Side-chain swaps in an antibody Fv against MazF

The target, the toxin MazF: MTKGKIFLVPFPYDDLSANKLRPAACLTNPLGARRHVIIAYITSRLPTNLLETDIVLDASHPDFQASGLRVPSTIRLHQLVSVSTVVVQRELGELSSDTQAQIAEKLYTLLSQ

The starting Fv: VH: QVQLQESGPGLVKPSQTLSLTCSFSGFSHSSEDDYDGWIRQPSGKGLEWLAYIGPDGETYYNPSLKSRLTISKDTSKNQVSLKITSVTAADTAVYFCARGDNYGIPYWGQGTLVTVSS VL: DIQMTQSTSSLSASVGDRVTITCRASQRIRDLLAWYQQKPGKAVKLLIYYADILYSGVPSRFSGSGSGTDYTLTISSLQQEDFATYFCQQTKKIPSTFGQGTKLEIK

The two are predicted to dock like this:
């Protein structure tokens, strides 16, 4: 079961000279025969211009401890990618059902505009 | 291939301003939240973080040097610059530019030596 | 500021040895700890981040461990190319700070 987990993954935009592992929020359980999941990028900063689809996980957020994030961070729901579960390097933690519901509502609003 | 290259004056006289430039090339897709910055190493001693600048232009400085430092970014040239005012012999060091984030710094230049001497 | 201390400034060992380099933080840093290798005339190379995650392309003989304030870099079987200076860095708090370095000399 992968939905709601925070994973370390090689996010697909690193250059060929090195891979950098980054936290990502897993939005789905595995899909299809090749077991892909949809992940959202997590930045280790607070963006200057927050989008309505951003979710800030700072030290005051009730999920911060359980997420396994050690730096105040932001989930960027507009930066999504599909990856095979085999590229997941480590599970850091998980999001609460409340935050997962918030994610689902934000994505629904984004996609239905 | 990723490259970071420092450019600096080599020799600077006391009380003058030290100016450094770092040129970045070979990055096709990098994290939006990577910082570019400067780290120095005085002769025979450890590394000292000086400053970094984020993708939104937000700047962070080492508090012990803050009044003398200015970091800036020219995105059209893929360059990051550092100025240090009122230099003394204590500013003699190898200066490295770097790109990384809050977890670590995977990209470093080879460093450029700056000597402050009369 | 968080002070990072590497109590050993230099260390001699032979090829094949297991080498351990330590780093202590003046306060808890929640595993926001990276290890670097520095050789003269070369760019600094990231080895370990998050205290124990091996950076891409780094040989598996390198490993990191520790928690809280005490962290360790281990080279399980020292190779000739591992002659270098090793630094730890905390990234929890600005200003980010480095240990003073441990020079590894191969006999």
């Amino acid at each position: 079961m992968t939905k709601g987990k925070i994973f370390l993954v090689p996010f697909p935009y690193d250059d060929l000279s090195a891979n950098k592992l980054r936290p990502a929020a897993c939005l789905t359980n595995p899909l299809g025969a090749r077991r892909h999941v949809i992940i959202a990028y997590i930045t280790s900063r607070l963006p200057t211009n927050l989008l309505e689809t951003d979710i800030v996980l700072d030290a005051s957020h009730p999920d911060f401890q359980a997420s396994g994030l050690r730096v105040p961070s932001t989930i960027r729901l507009h930066q999504l990618v599909s990856v095979s579960t085999v590229v997941v390097q480590r599970e850091l933690g998980e999001l609460s059902s409340d935050t997962q519901a918030q994610i689902a509502e934000k994505l629904y609003t984004l996609l239905s505009q | 291939q990723v490259q970071l290259q420092e450019s600096g004056p080599g020799l600077v006289k006391p009380s003058q301003t030290l100016s450094l430039t770092c040129s970045f090339s070979g990055f096709s897709h990098s994290s939006e939240d990577d910082y570019d910055g400067w780290i120095r190493q005085p002769s025979g001693k450890g590394l000292e973080w000086l400053a970094y600048i984020g993708p939104d232009g937000e700047t962070y400085y080492n508090p012990s040097l803050k009044s003398r430092l200015t970091i800036s970014k020219d995105t059209s040239k893929n360059q990051v610059s550092l100025k240090i005012t009122s230099v003394t012999a204590a500013d003699t060091a190898v200066y490295f530019c770097a790109r990384g984030d809050n977890y670590g710094i995977p990209y470093w230049g080879q460093g450029t030596l700056v000597t402050v001497s009369s | 500021d968080i002070q990072m201390t590497q109590s050993t400034s230099s260390l001699s060992a032979s090829v094949g040895d297991r080498v351990t380099i330590t780093c202590r933080a003046s306060q808890r840093i929640r595993d926001l700890l990276a290890w670097y290798q520095q050789k003269p005339g070369k760019a600094v190379k990231l080895l370990i981040y998050y205290a124990d995650i091996l950076y891409s392309g780094v040989p598996s003989r390198f490993s990191g461990s520790g928690s809280g304030t005490d962290y360790t870099l281990t080279i399980s079987s020292l190779q000739q190319e591992d002659f270098a200076t090793y630094f730890c860095q905390q990234t929890k708090k600005i200003p980010s700070t480095f240990g003073q370095g441990t020079k590894l000399e191969i006999k």

Binding effects and structures here are model predictions, not experimental findings. Numbering is sequential along each chain. Binder residues are marked heavy-chain or light-chain, and unmarked residues belong to the target.

The site is rich in positive charge, with K20, R22, R76 and R90 on strands and R45 and R70 in loops. Y41, T43 and S44 offer hydrogen bonds, while L8, L21 and P23 provide nonpolar surface. Each step is compared with the template, the best design so far.

Step 1 is heavy-chain H29S+G54Y. The CDR-H1 histidine rests against Y13, and the CDR-H2 glycine has no steady partner. The pair is predicted to strengthen binding and enters the template. The serine only grazes D14, while the tyrosine lies against R45, replacing a contact from heavy-chain P55. An aromatic face suits arginine, although either swap could supply the gain.

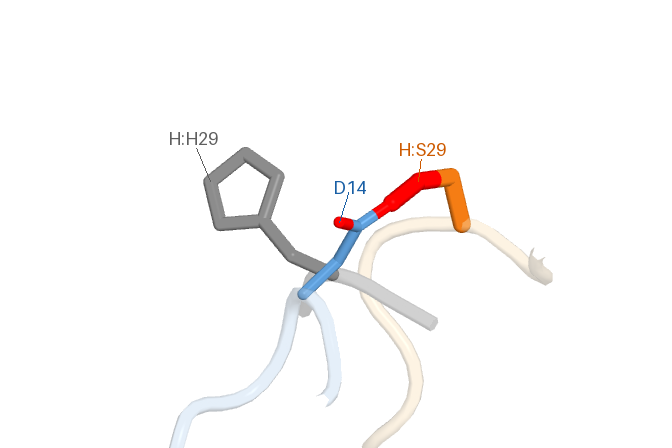
Heavy-chain H29S is shown near D14, with the old side chain gray, the new one orange and target residues blue. Dashes in these pictures mark polar contacts in a single prediction; the text goes by what most predictions agree on, which may be fewer bonds.

Step 2 is heavy-chain N102D + light-chain K92Y. The CDR-H3 asparagine hydrogen-bonds to S44, and the CDR-L3 lysine makes no lasting contact. The model has this variant binding far more tightly, so it becomes the template. In a shifted pose, the aspartate keeps a bond to S44 and forms salt bridges with R22 and R70, while the tyrosine's backbone bonds to R70. Placing an acid between two arginines plausibly helps, though the swaps are not tested separately.

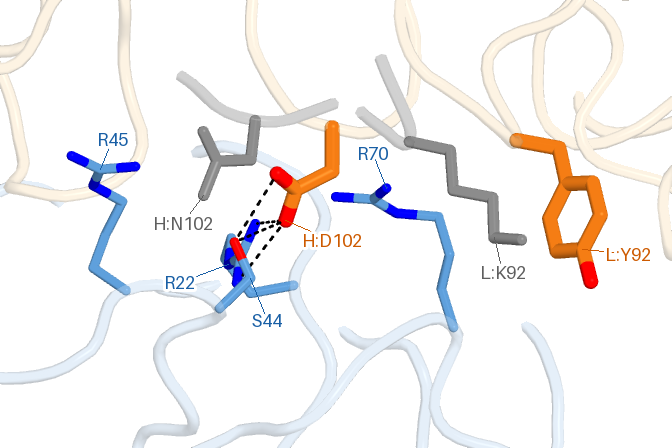
Heavy-chain N102D and light-chain K92Y are shown with R22, S44, R45 and R70.

Step 3, heavy-chain D34F+D56Q, replaces one aspartate that engages Y13 and K20 and another that pairs with R45. It yields a binder predicted to grip far less firmly than the template. No reliable pose emerges, so the loss of two salt bridges is only a likely explanation.

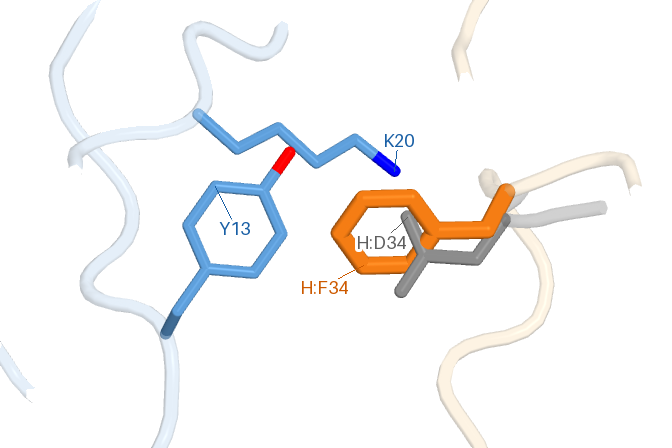
Heavy-chain D34F is shown with Y13 and K20.

Step 4 is heavy-chain S31R+E58R. The serine touches Y13 and bonds to K20, and the glutamate pairs with R45. The variant shows much poorer computed binding. Heavy-chain R31 gains contacts, including a salt bridge to D14, but heavy-chain R58 faces R45 and heavy-chain D102 loses R70. Adding positive charge at a positive site probably outweighs the new contacts.

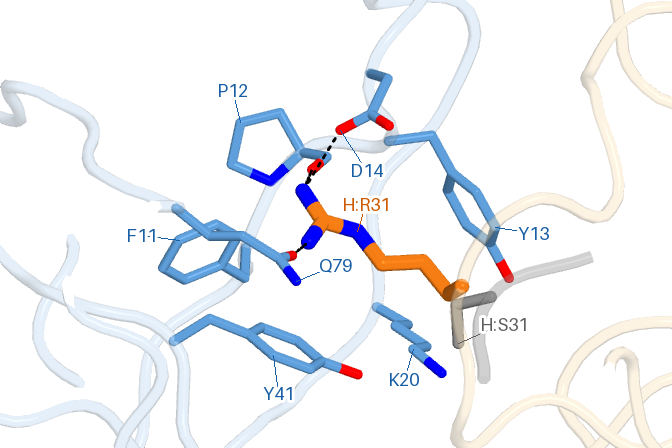
Heavy-chain S31R is shown with F11, Y13, D14, K20 and Y41.

Step 5, heavy-chain S29I+E58D, changes a serine that grazes D15 and shortens the glutamate paired with R45. The variant is expected to fall short of the template. The isoleucine settles against Y13 and D15, and the aspartate keeps the salt bridge, so the contacts do not explain the decline.

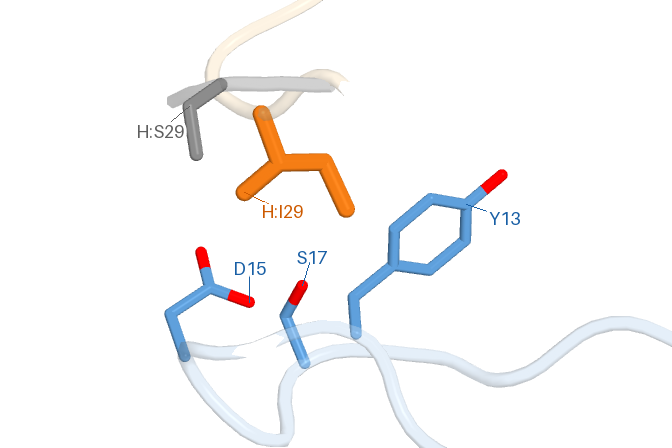
Heavy-chain S29I is shown with Y13, D15 and S17.

Step 6 is heavy-chain S31D+E32D, in CDR-H1. The serine meets Y13 and K20, while the glutamate touches T43 and pairs with R76. Modelled binding appears essentially unaffected. Heavy-chain D31 bridges to K20 and R22, but heavy-chain D32 leaves R76 for Y41 and heavy-chain D102 loses R22. Gains and losses seem to cancel, and the template stays.

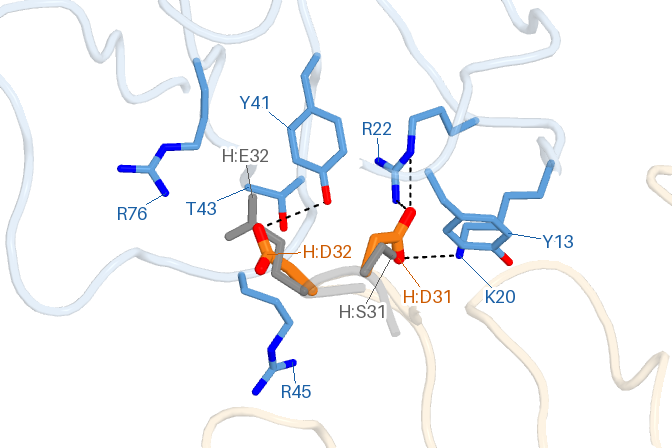
Heavy-chain S31D+E32D is shown with K20, R22, Y41, T43 and R76.

Step 7, heavy-chain E58Q+D102Y, replaces the acid facing R45 and the acid between R22 and R70. The pair is predicted to weaken binding greatly. The glutamine still hydrogen-bonds to R45, but the pose shifts and the tyrosine lies against S44 and V71. These neutral contacts apparently cannot replace the salt bridges.

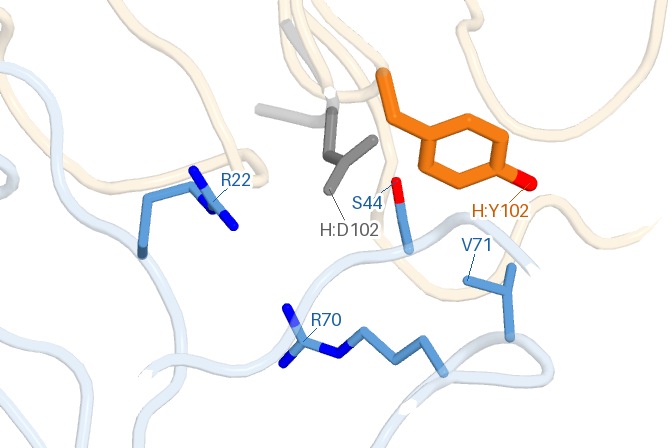
Heavy-chain D102Y is shown with R22, S44, R70 and V71.

Step 8 is light-chain Y50R+I53L, in CDR-L2. The tyrosine covers L8, R90 and L92, and the isoleucine touches L21. By prediction, the variant binds about as tightly, and it is not kept. The arginine retains L8 but approaches the like charges of R70 and R90, while the leucine only brushes L8 and R90. The contacts leave unclear why this costs so little.

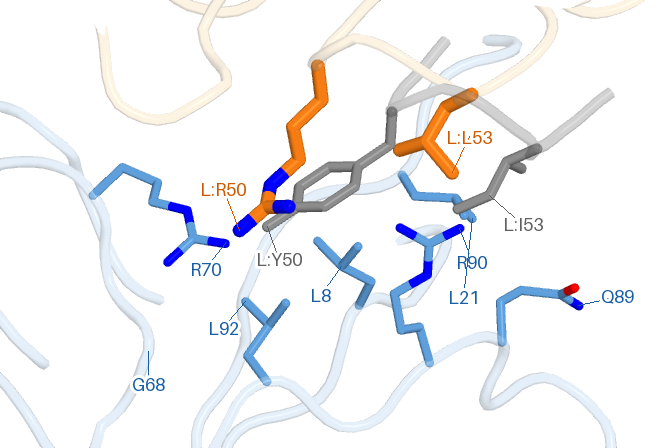
Light-chain Y50R+I53L is shown with L8, L21, R70, R90 and L92.

Step 9, heavy-chain E58R+D102Q, again changes the partners of R45 and of R22 and R70. It yields a binder modelled to grip less firmly. The new arginine bonds to the backbone of L46 but sits near R45, and the glutamine rests on S44 and V71 in a shifted pose. Lost charge pairing is the likely cost.

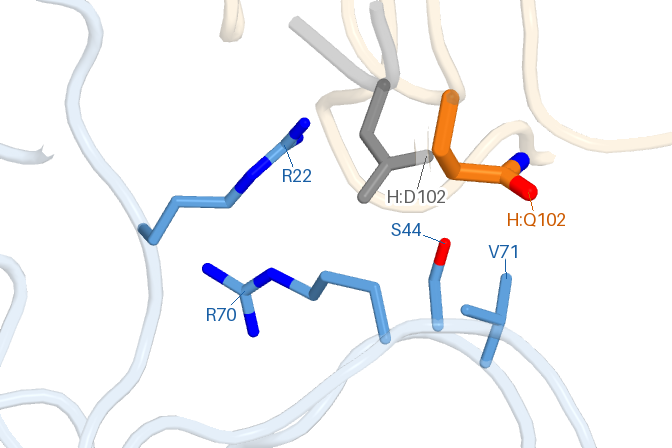
Heavy-chain D102Q is shown with R22, S44, R70 and V71.

Step 10 is heavy-chain F27Y+E58Q. The phenylalanine has no steady target contact, and the glutamate pairs with R45. The variant shows roughly unchanged predicted binding, so the template stands. The tyrosine skims Y13, D15 and S17, and the glutamine hydrogen-bonds to R45. A neutral partner seems adequate there, which points to heavy-chain D102Y as the main liability in step 7.

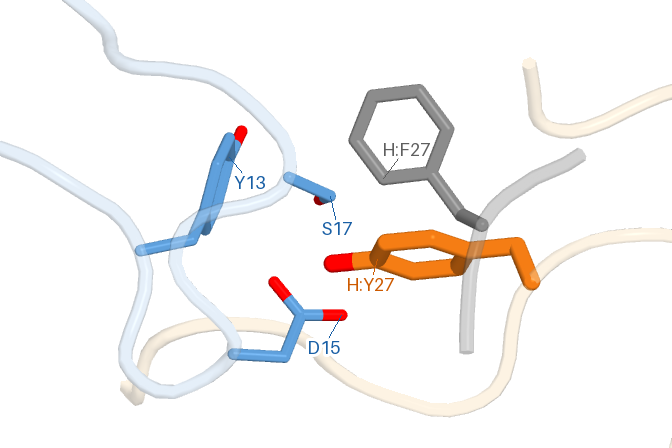
Heavy-chain F27Y is shown with Y13, D15 and S17.

Step 11, heavy-chain D34N+D102N, turns two acids into amides. The first engages Y13 and K20, and the second R22, S44 and R70. The variant is expected to fall far short of the template. The pose shifts, and the asparagines bond to D14 and S44 respectively. Because asparagine nearly matches aspartate in shape, charge probably matters at one or both positions.

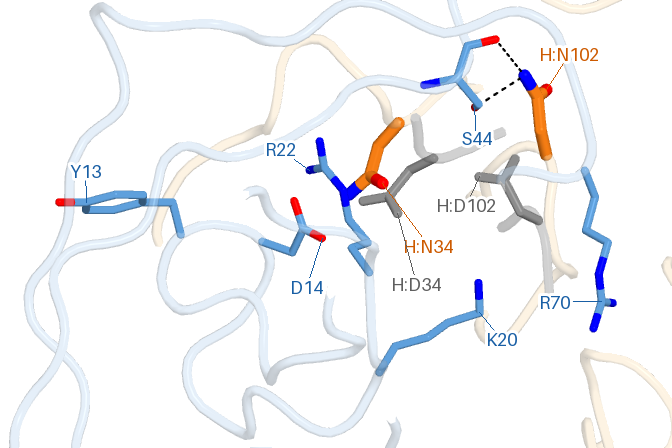
Heavy-chain D34N+D102N is shown with Y13, D14, K20, R22, S44 and R70.

Step 12 is heavy-chain D102P+G104A, in CDR-H3. The aspartate bridges R22 and R70, while the glycine has no regular partner. Computed binding appears sharply diminished. The pose moves, the proline makes only a backbone hydrogen bond with R70, and the alanine adds no contact. Besides removing a charge, the swaps may restrict the shape of the loop.

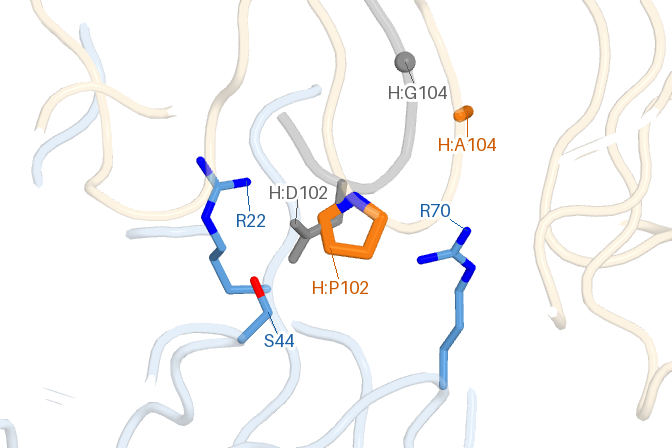
Heavy-chain D102P+G104A is shown with R22, S44 and R70.

Step 13, heavy-chain S28G+S29Y, replaces one serine that bonds to D15 and another that grazes it. The pair is predicted to weaken binding. The glycine loses the bond, and the tyrosine scarcely reaches D14. The lost bond may be responsible, although steps 1 and 5 also fit a preference for a small residue at heavy-chain position 29.

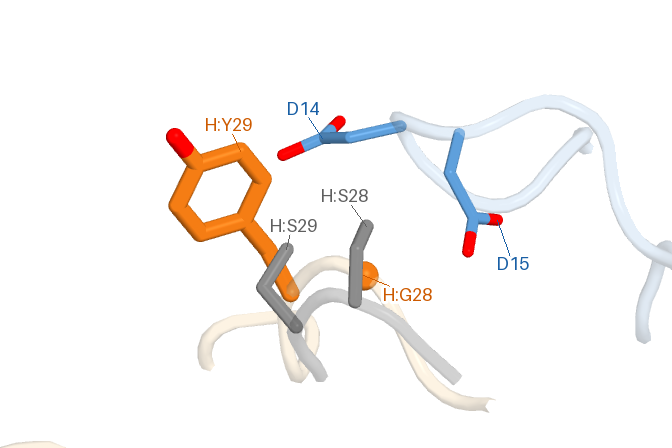
Heavy-chain S28G+S29Y is shown with D14 and D15.

Step 14, heavy-chain S31D+E58D, changes the serine beside Y13 and K20 and the glutamate facing R45. The model has it binding about as tightly, and the template remains. Heavy-chain D31 pairs with K20 and R22, and heavy-chain D58 holds R45, but heavy-chain E32 loses R76. As in step 6, an extra acid seems to redistribute contacts without net benefit.

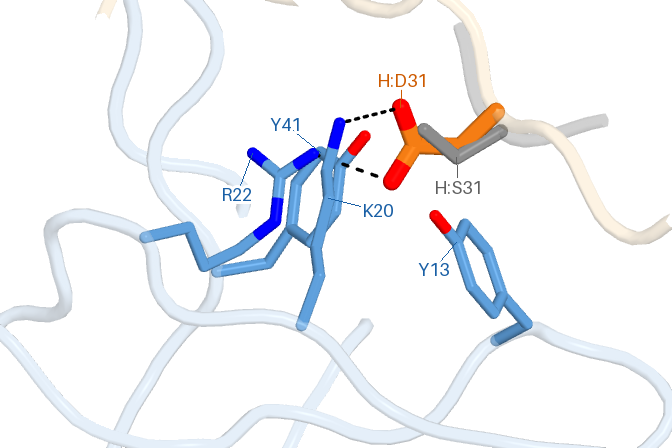
Heavy-chain S31D is shown with Y13, K20, R22 and Y41.

Step 15 is heavy-chain D33N + light-chain I53L. The aspartate pairs with R22 and hydrogen-bonds to Y41, T43 and S44, while the isoleucine touches L21. The resulting binder is predicted to grip much less firmly and cannot be placed with confidence. Since the light-chain swap is tolerated in step 8, disruption of the aspartate's network is the likelier cause.

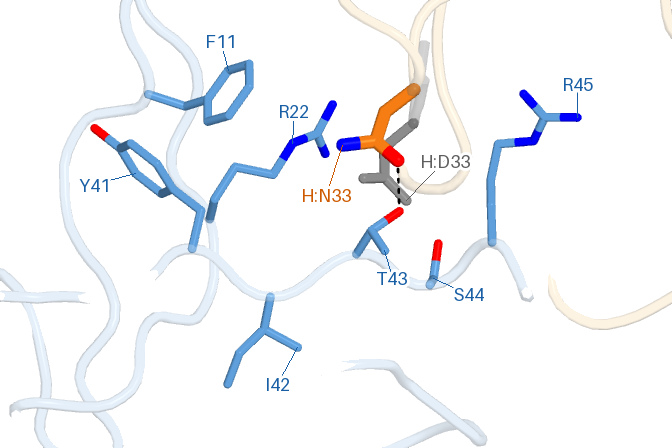
Heavy-chain D33N is shown with R22, Y41, T43 and S44.

Step 16, heavy-chain D102I+Y103F, changes the acid between R22 and R70 and a tyrosine lying on L8 and P23. The variant shows poorer modelled binding. In a shifted pose, the isoleucine meets S44 and V71 and the phenylalanine keeps only P23. Lost salt bridges and reduced packing may both contribute.

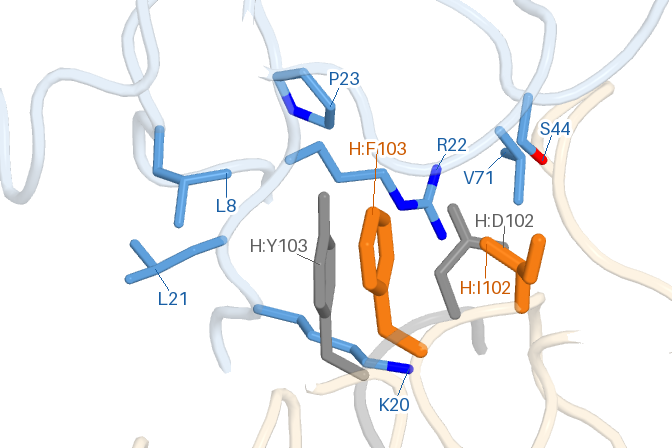
Heavy-chain D102I+Y103F is shown with L8, R22, P23, S44 and V71.

Step 17 is heavy-chain D102Y + light-chain L32W. Both old residues touch R70, and the aspartate also engages R22 and S44. Predicted binding appears greatly diminished. Both new rings lie against R70, but the aspartate's salt bridges are gone. Aromatic packing seems a poor substitute for charge here.

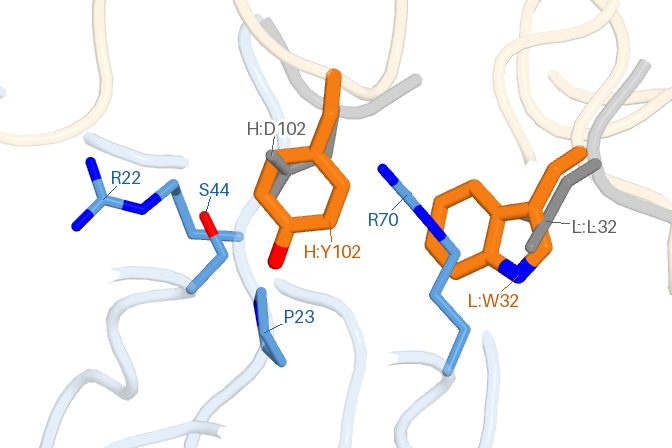
Heavy-chain D102Y and light-chain L32W are shown with R22, P23, S44 and R70.

The best design overall is the template from step 2, carrying heavy-chain H29S+G54Y+N102D and light-chain K92Y. It is predicted to bind far better than the start, with moderate confidence in the modelled interface.

Its sequence: VH: QVQLQESGPGLVKPSQTLSLTCSFSGFSSSSEDDYDGWIRQPSGKGLEWLAYIYPDGETYYNPSLKSRLTISKDTSKNQVSLKITSVTAADTAVYFCARGDDYGIPYWGQGTLVTVSS VL: DIQMTQSTSSLSASVGDRVTITCRASQRIRDLLAWYQQKPGKAVKLLIYYADILYSGVPSRFSGSGSGTDYTLTISSLQQEDFATYFCQQTYKIPSTFGQGTKLEIK

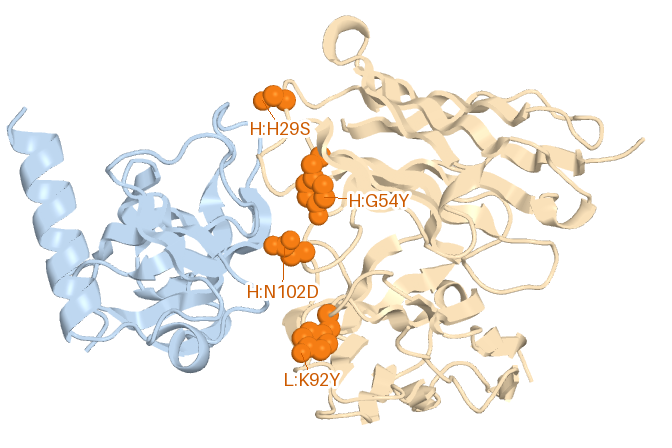
The final complex is shown with the target pale blue, the binder pale orange and side chains that differ from the start as orange spheres.

Against MazF, the predictions favor acids placed precisely among the target's basic residues. Heavy-chain D33 serves R22 and the polar group of Y41, T43 and S44, heavy-chain D34 serves K20, and heavy-chain D102 spans R22 and R70. Every variant that replaces one of these fares worse, although each also carries a second swap. Heavy-chain Y54 and D56 give R45 an aromatic face and a countercharge, while heavy-chain position 58 appears to accept an acid or glutamine. Heavy-chain Y103 and light-chain Y49 cover the nonpolar patch, and light-chain Y92 reaches R70 through its backbone. Light-chain positions 50 and 53 seem more forgiving.

The predictions also favor keeping the serines at heavy-chain positions 28 and 29. They argue against arginine at heavy-chain positions 31 and 58, and against trading the central aspartates for neutral side chains, even ones of the same shape.